Mutating a nanobody against a bacterial DUF4258 domain-containing protein

Target sequence: MGRIDLIKIRQLVQQGRYLIKTHARKRIAERGMRESEVIQAILRGNIIEETPDAQPFPKCLIMHFLRTDEPLYVSCASDGQMVYIITVHWYDPDKWIDPWRRRR

Starting nanobody sequence: EVQLVESGGGLVQPGGSLRLSCAASGGTSSTNLMGWFRQAPGKEREFVAAIDAGSGGTAYADSVKGRFTISADNSKNTAYLQMNSLKPEDTAVYYCAKGRGGGTIDWGQGTLVTVSS

The two are predicted to dock like this:
């Protein structure tokens, strides 16, 4: 049950030690995002959810206000050697009460 | 645990201005995310503005964009909300929020803003 270390995740990403998984790459293309915007979200955003017992590796959700008033969410996991970018999405009011809180 | 103390609420006429402050103390923070939410009578609490004090990135709800400005002073662990061109619809209890790293959000007790003639 290790705590997710955002400093470590950012270090790995800055060193180029990350992989954008197929699903996330498709979402980036579908939404007209740029890979650099997803990387910026990891480097400048904040963890708003953690799943430290996720398999195969601990996982977190990072939120960043990428464009004027548009929250971007990046789900990633790390084994301490690489960062795996699992999915990306924009704020969806059907799934979120506000940028910080999911609907139950 | 982080303690958040809001101040600056009050009664103001439409078109007026107020500046809210939120001072954070206690606890260890691993995020720089601070923000403001508001709750009008009979309504759900809604997002108003947020700032990442480290990067300076900000976001605003559409209803306040262009009228409200969020800022932060890291040396004081304080976030500010400058509210200009206030409307009766802005009447609410305003709550400060701060991320505590790991996904937990700490909330203040709220400060009442009333915009009325």
């Amino acid at each position: 049950m290790g705590r997710i270390d955002l400093i470590k995740i950012r270090q790995l990403v800055q060193q180029g030690r990350y992989l954008i998984k197929t699903h996330a790459r498709k979402r980036i293309a579908e939404r007209g995002m740029r890979e650099s915007e997803v990387i910026q979200a990891i480097l400048r955003g904040n963890i708003i959810e953690e799943t430290p017992d996720a398999q195969p590796f601990p996982k977190c959700l990072i939120m960043h206000f990428l464009r004027t008033d548009e929250p971007l969410y990046v789900s990633c996991a790390s084994d301490g050697q690489m960062v795996y970018i699992i999915t990306v999405h924009w704020y969806d009011p059907d799934k979120w009460i506000d940028p910080w809180r999911r609907r139950r | 645990e982080v303690q958040l103390v809001e101040s600056g609420g009050g009664l103001v006429q439409p078109g007026g201005s107020l500046r809210l402050s939120c001072a954070a103390s206690g606890g260890t923070s691993s995020t720089n995310l601070m923000g403001w939410f508001r709750q009008a009578p009979g309504k759900e609490r809604e997002f108003v503005a947020a700032i990442d004090a480290g990067s300076g990135g900000t976001a605003y709800a559409d209803s306040v964009k262009g009228r409200f400005t969020i800022s932060a002073d890291n040396s004081k662990n304080t976030a500010y909300l400058q509210m200009n061109s206030l409307k009766p619809e802005d009447t609410a209890v305003y709550y400060c929020a701060k991320g505590r790293g790991g996904g937990t959000i700490d909330w203040g007790q709220g400060t009442l803003v009333t915009v009325s003639s």

The site on the target comprised a helix residue, R44, strand residues N46 to E50, M63 to F65 and D69, and a loop running from D98 to R101. In the starting nanobody, CDR1 and CDR2 met target N46 and F65, while framework residues Y60 and K65 reached target D69. The target's loop lay against the binder's L33, F37, F47, A97 and I105.

Residues are numbered sequentially along each chain, not by an antibody numbering scheme, and those not marked as the target's belong to the binder. Each round mutated the best design so far, the incumbent. All structures and binding outcomes here were computed, and none was measured.

Round 1. D52S shortened and neutralized a CDR2 aspartate that hydrogen-bonded to target N46. Relative to the incumbent, the variant probably bound worse, and it was dropped. No reliable pose emerged. Serine may have been too short to reach N46, or the negative charge may have mattered with target R44 nearby.

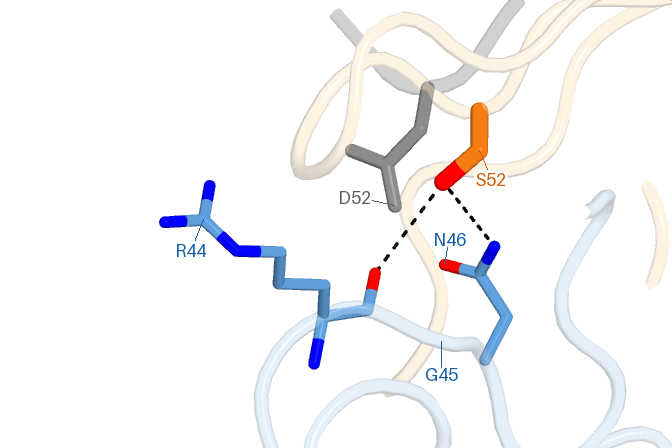
D52S beside target R44, G45 and N46, with the old side chain in gray, the new one in orange and target residues in blue. Only one of the repeated predictions is pictured each time, with dashes for its possible hydrogen bonds; the description keeps to bonds found in a majority of the models.

Round 2. T58S removed a methyl group from a CDR2 residue that only grazed target F65. The mutation was predicted to favor binding, and the variant became the incumbent. S58 made a backbone-to-backbone hydrogen bond with target D69, and Y60 came to rest on target T68. Since the new bond used main-chain atoms, losing the branched side chain probably let this stretch settle closer to the target.

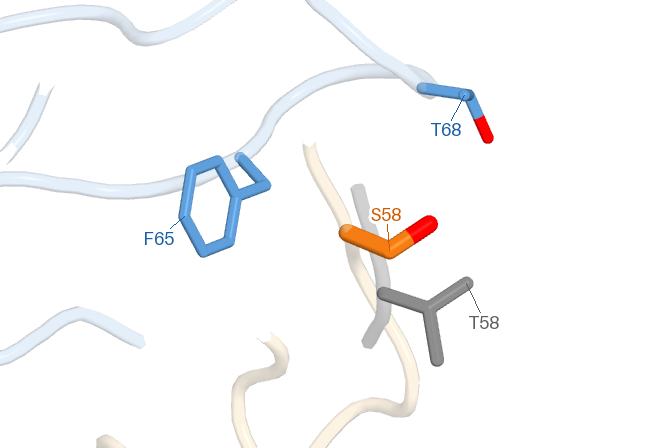
T58S with target F65 and T68.

Round 3. I51T/A97V changed a CDR2 isoleucine that brushed target F65 and a CDR3 alanine that packed against target W100. With both in place, the binder was expected to grip much more loosely, and the pair was discarded. The complex could not be modelled with confidence. Valine may have crowded the tryptophan, or the polar threonine may have unsettled the base of CDR2; their effects could not be separated.

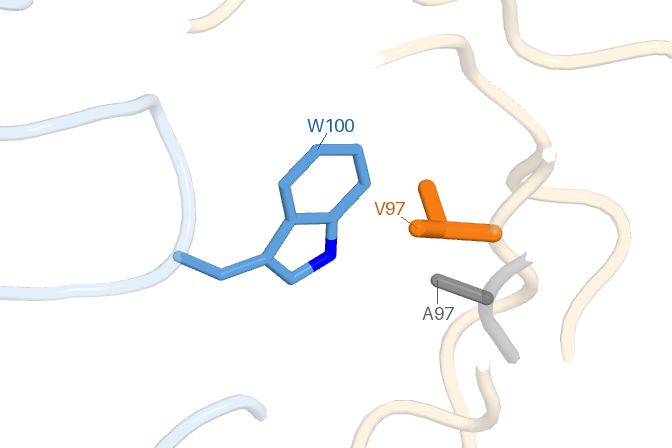
A97V with target W100.

Round 4. G101D/I105P altered two CDR3 residues, a glycine in slight contact with target I47 and an isoleucine lying against target W100 and R101. The model said the pair greatly weakened the interface, so the incumbent stayed. There was no dependable pose to inspect. Proline restricts the backbone, and aspartate would have brought a negative charge toward a strand carrying target E49 and E50. Either could have been responsible.

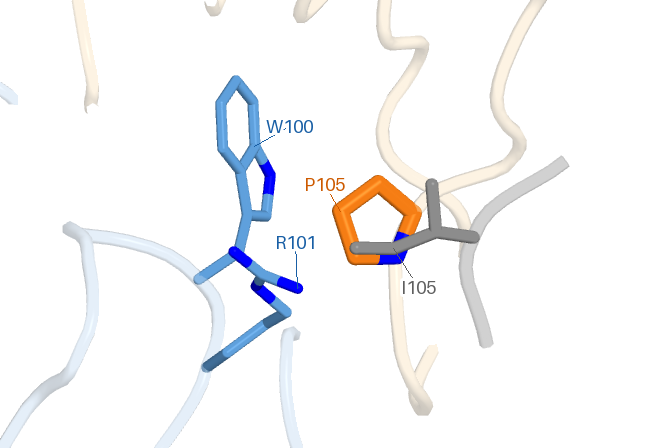
I105P with target W100 and R101.

Round 5. G57S added a small side chain to a CDR2 glycine that skimmed target F65. By the model's reckoning, the variant was a weaker binder, and it was not kept. S57 packed on target F65, but Y60 lost its contact with target T68. The added side chain may have nudged the neighboring backbone away from its preferred position.

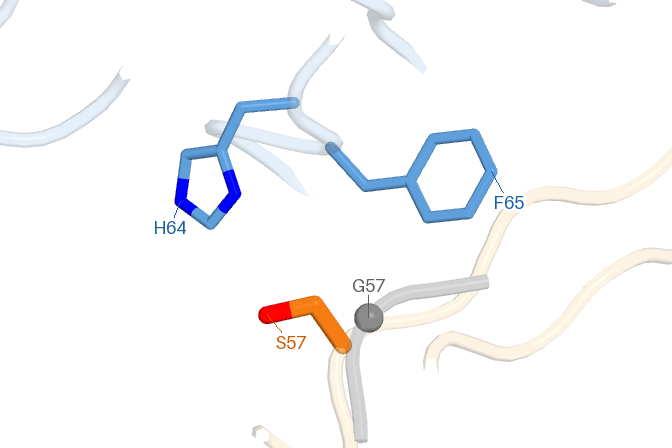
G57S with target H64 and F65.

Round 6. S58P replaced the serine whose backbone hydrogen-bonded to that of target D69. Relative to the incumbent, the variant probably bound far worse, and serine was retained. Its pose was uncertain. Proline has no amide hydrogen to donate and limits backbone angles, so it plausibly prevented the main-chain pairing.

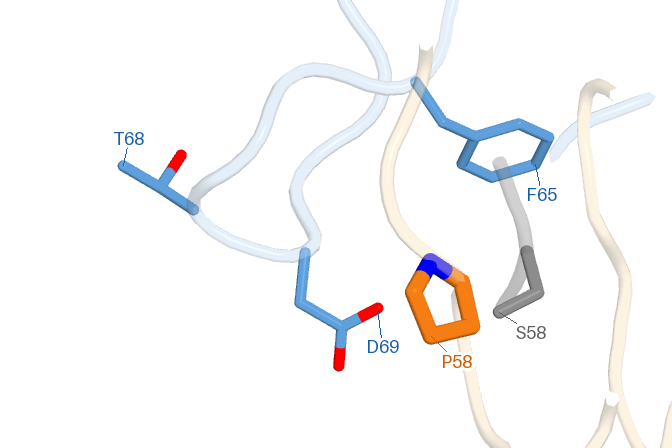
S58P with target F65, T68 and D69.

Round 7. N32K/I105Y lengthened two side chains. In CDR1, N32 had a backbone hydrogen bond with target N46, and I105 packed against target W100 and R101. Together the mutations were predicted to disfavor binding strongly, and neither was carried forward. No trustworthy pose was found. Tyrosine may have been too bulky for its space, though the lysine could equally have disturbed CDR1.

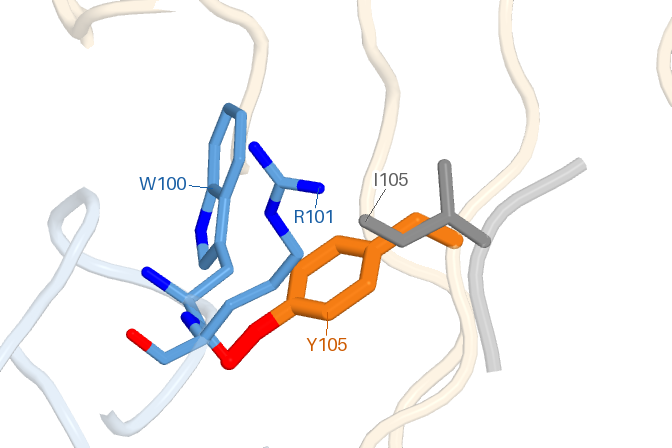
I105Y with target W100 and R101.

Round 8. G99N gave a side chain to a CDR3 glycine at the fringe of target W100. The binder was expected to grip more tightly once this was made, and the variant took over as incumbent. N99 packed against the tryptophan, although three contacts disappeared: L33 with target F65, F37 with target R101, and Y60 with target T68. Covering more of the large indole ring apparently outweighed those losses.

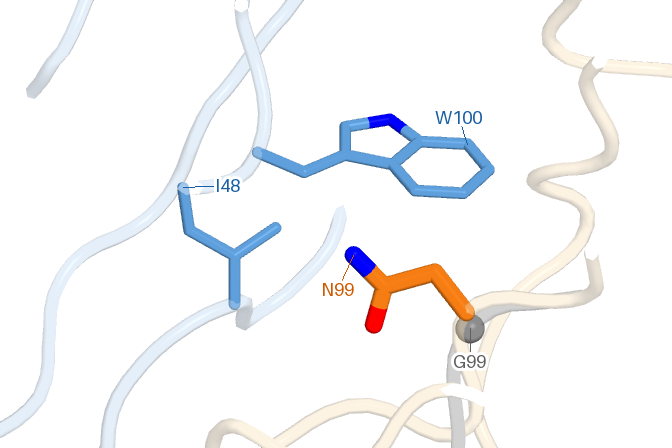
G99N with target I48 and W100.

Round 9. S55T/G102N enlarged a CDR2 serine that lightly touched target H64 and a CDR3 glycine that skirted target I47 to E50. The model said the pair strengthened the interface, and both mutations joined the incumbent. The new residues remained peripheral, T55 near target R44 and H64, and N102 near target I48 and E50. Elsewhere, F37 regained target R101, and S58 now hydrogen-bonded to target D69 through both backbone and side chain. The benefit may therefore have been indirect, and neither mutation could be credited alone.

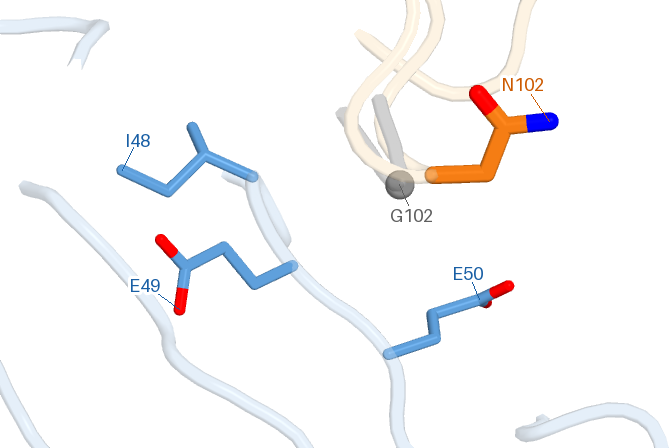
G102N with target I48, E49 and E50.

Round 10. D52N/G54V changed the aspartate that hydrogen-bonded to target N46 and now also packed on target F65, along with a CDR2 glycine that had no stable target contact. By the model's reckoning, this was a much weaker binder, and it was set aside. N52 kept both contacts and added a hydrogen bond to the backbone of target R44, while V54 found no partner. However, N32 lost its bond to target N46 and S58 lost both of its bonds to target D69, suggesting that the binder sat differently on the site.

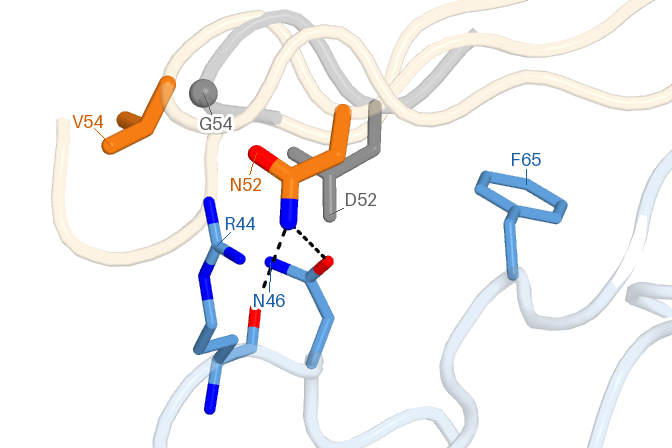
D52N/G54V with target R44, N46 and F65.

Round 11. D52N alone swapped the carboxylate beside target N46 and F65 for a neutral amide of similar size. Relative to the incumbent, the variant probably bound far worse, so aspartate stayed. N52 again kept its contacts and reached the backbone of target R44, but T31 and N32 lost target N46, and S58 lost its backbone bond to target D69. This mutation was thus enough for a large predicted loss without G54V. Serine and asparagine both lack aspartate's charge, which points to the carboxylate as the useful feature.

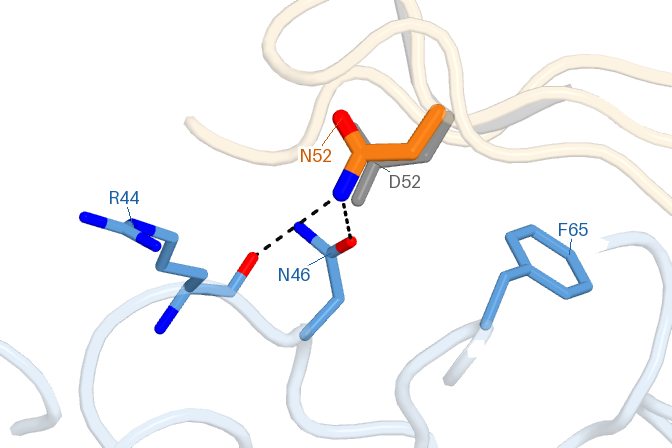
D52N with target R44, N46 and F65.

Round 12. L33I rearranged the branching of a CDR1 leucine that packed against target N46, M63 and W100. The mutation was predicted to disfavor binding heavily and was rejected. The model could not place the binder with any certainty. Isoleucine is as large as leucine and similarly hydrophobic but branches nearer the backbone, so shape was the likely problem.

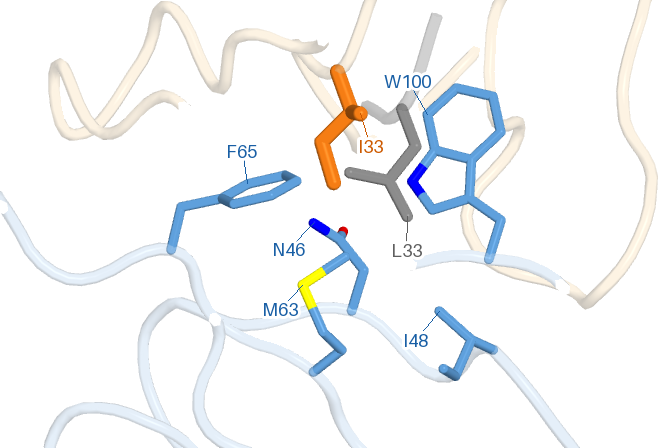
L33I with target N46, I48, M63, F65 and W100.

Round 13. N32D put a negative charge on the CDR1 residue that had a backbone hydrogen bond with target N46. With it, the binder was expected to grip more loosely, and the incumbent was unchanged. D32 preserved that bond. Farther away, target D69 lost its bonds to S58 and returned to its starting partners, the backbone of Y60 and a salt bridge with K65. That exchange may have been unfavorable, but the contacts did not explain how position 32 caused it.

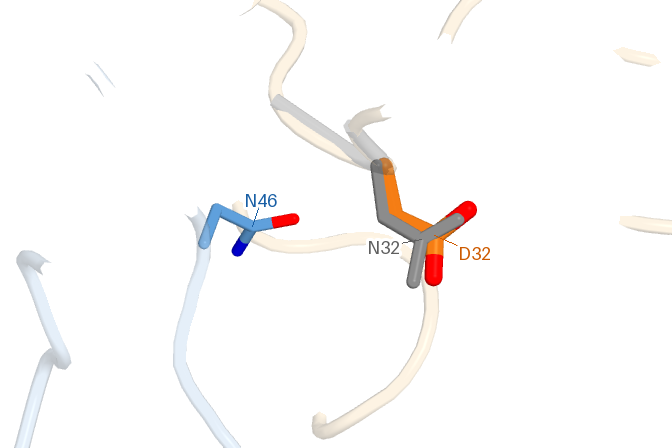
N32D with target N46.

Round 14. D52N/T104V combined the amide swap beside target N46 and F65 with a change to a CDR3 threonine that had no lasting target contact. The model said the pair weakened the interface severely, and it was not adopted. N52 held its two partners and V104 stayed free of the target. As in round 11, T31 and N32 lost target N46 and S58 lost its backbone bond to target D69, so D52N could have accounted for the result.

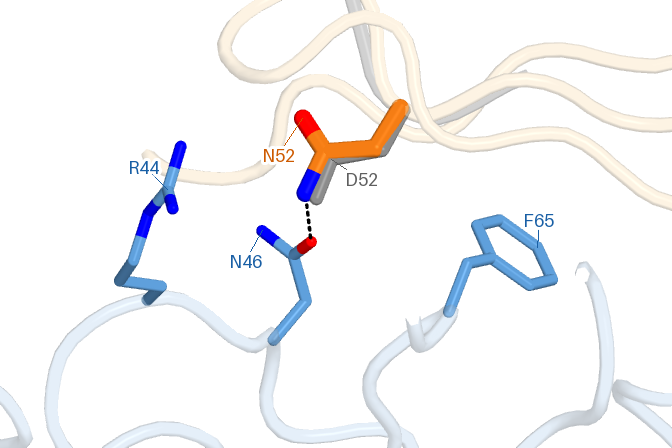
D52N with target R44, N46 and F65.

Round 15. D52N/A53I paired the same swap at target N46 and F65 with a larger side chain on the neighboring alanine, which did not steadily touch the target. By the model's reckoning, the variant was a far weaker binder, and it too was dropped. N52 retained its contacts and I53 made no stable ones, while the bonds from N32 to target N46 and from S58 to target D69 were lost. Given the likely cost of D52N, little could be learned about A53I itself.

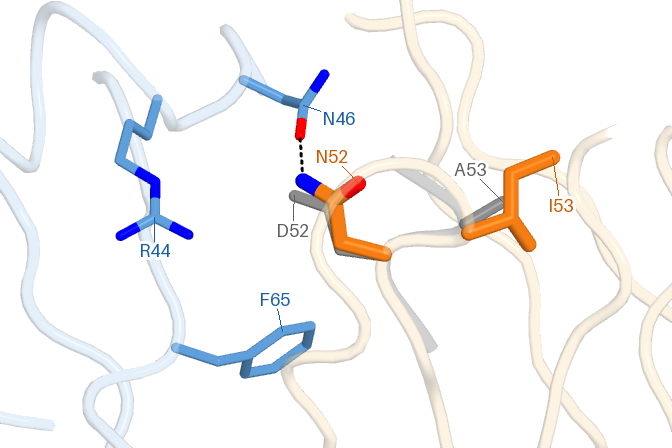
D52N/A53I with target R44, N46 and F65.

Round 16. G57D placed a carboxylate on the glycine that lay just within reach of target F65 and D69. Relative to the incumbent, the variant probably bound much worse, and glycine remained. D57 formed a salt bridge with target R44, A50 packed on target F65, and framework R45 gained a backbone hydrogen bond with target R101. In exchange, N32 lost target N46, F37 lost target R101, and D52 lost target F65. Taken with G57S, this suggested that a side chain here displaced the binder, even when it found a partner of its own.

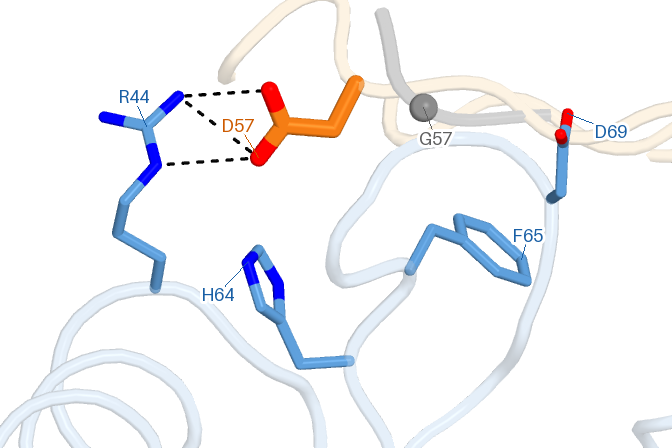
G57D with target R44, H64, F65 and D69.

Round 17. I105V trimmed one carbon from the isoleucine that packed against target W100 and R101. The mutation was predicted to disfavor binding sharply and was not carried forward. V105 still touched both residues, but F37 lost target R101 and S58 lost its bonds to target D69. Isoleucine probably filled this space in a way that steadied the wider interface. That would also fit the earlier proline and tyrosine variants, although each carried a second mutation.

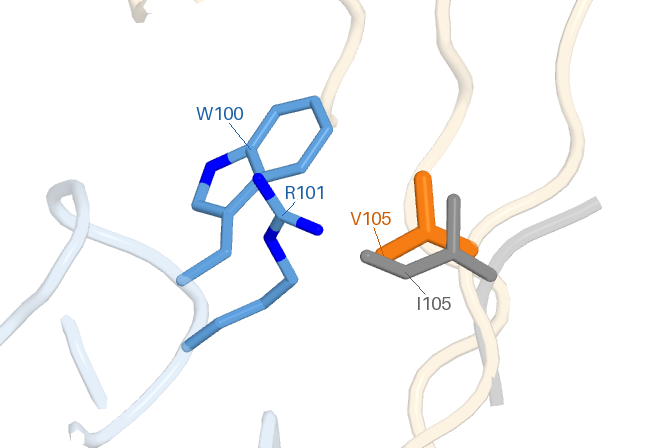
I105V with target W100 and R101.

Round 18. L33V shortened the leucine nestled among target N46, M63 and W100. Once it was made, the binder was expected to grip far more loosely, so leucine was kept. The modelled pose was unreliable. Valine, like isoleucine, branches at the beta carbon, and the two results together suggested that this spot needed leucine's more distant fork.

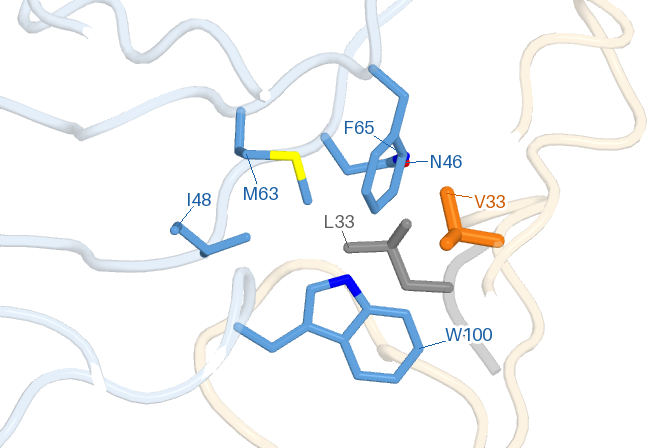
L33V with target N46, I48, M63, F65 and W100.

Round 19. M34L exchanged one hydrophobic side chain for another at a CDR1 position with only marginal contact to target W100. The model said the interface was about as strong as before, and the incumbent stood. L34 touched the tryptophan just as lightly. This side chain usually points into a nanobody's core, which may explain why a conservative swap mattered little.

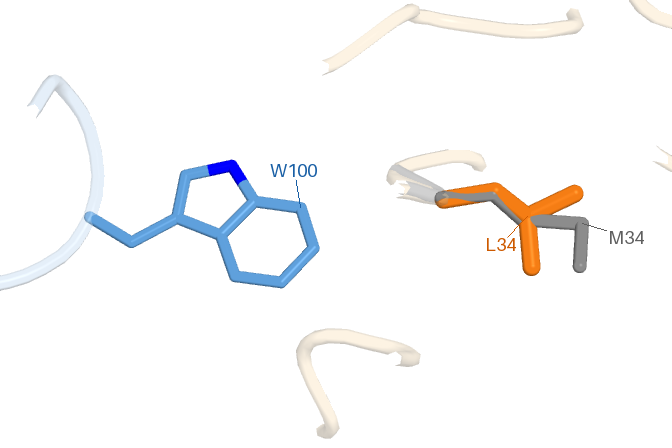
M34L with target W100.

The best design overall was the incumbent from round 9, carrying S55T/T58S/G99N/G102N. It was predicted to bind far better than the starting nanobody, and its interface was modelled with confidence.

Final nanobody sequence: EVQLVESGGGLVQPGGSLRLSCAASGGTSSTNLMGWFRQAPGKEREFVAAIDAGTGGSAYADSVKGRFTISADNSKNTAYLQMNSLKPEDTAVYYCAKNRGNGTIDWGQGTLVTVSS

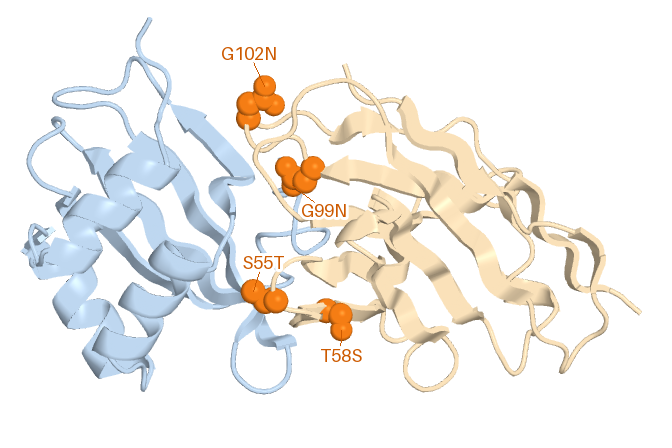
The whole final complex, with the target in pale blue, the binder in pale orange and the side chains that differ from the start as orange spheres.

The predictions favored a binder that closely surrounded target W100, using L33, F37, A50, A97, N99 and I105, with F37 and F47 covering the rest of that loop. Exact shape appeared to matter: leucine was preferred at 33, isoleucine at 105, and asparagine over glycine at 99.

Along the target's strands, the predictions favored a polar network. Target N46 took hydrogen bonds from D52 and N32, with aspartate preferred at 52 and the neutral amide at 32. Target D69 was best served by serine at 58, while D52 and A59 packed on target F65, and G103 paired its backbone with that of target I48. T55 and N102 helped as a pair at the edges, and position 34 accepted methionine or leucine.

The changes to avoid, on these predictions, were removing the charge at 52, beta-branching at 33, shrinking 105, proline at 58, and adding a side chain at 57. A new hydrogen bond or salt bridge did not pay when it came at the expense of the established contacts with target N46 or D69.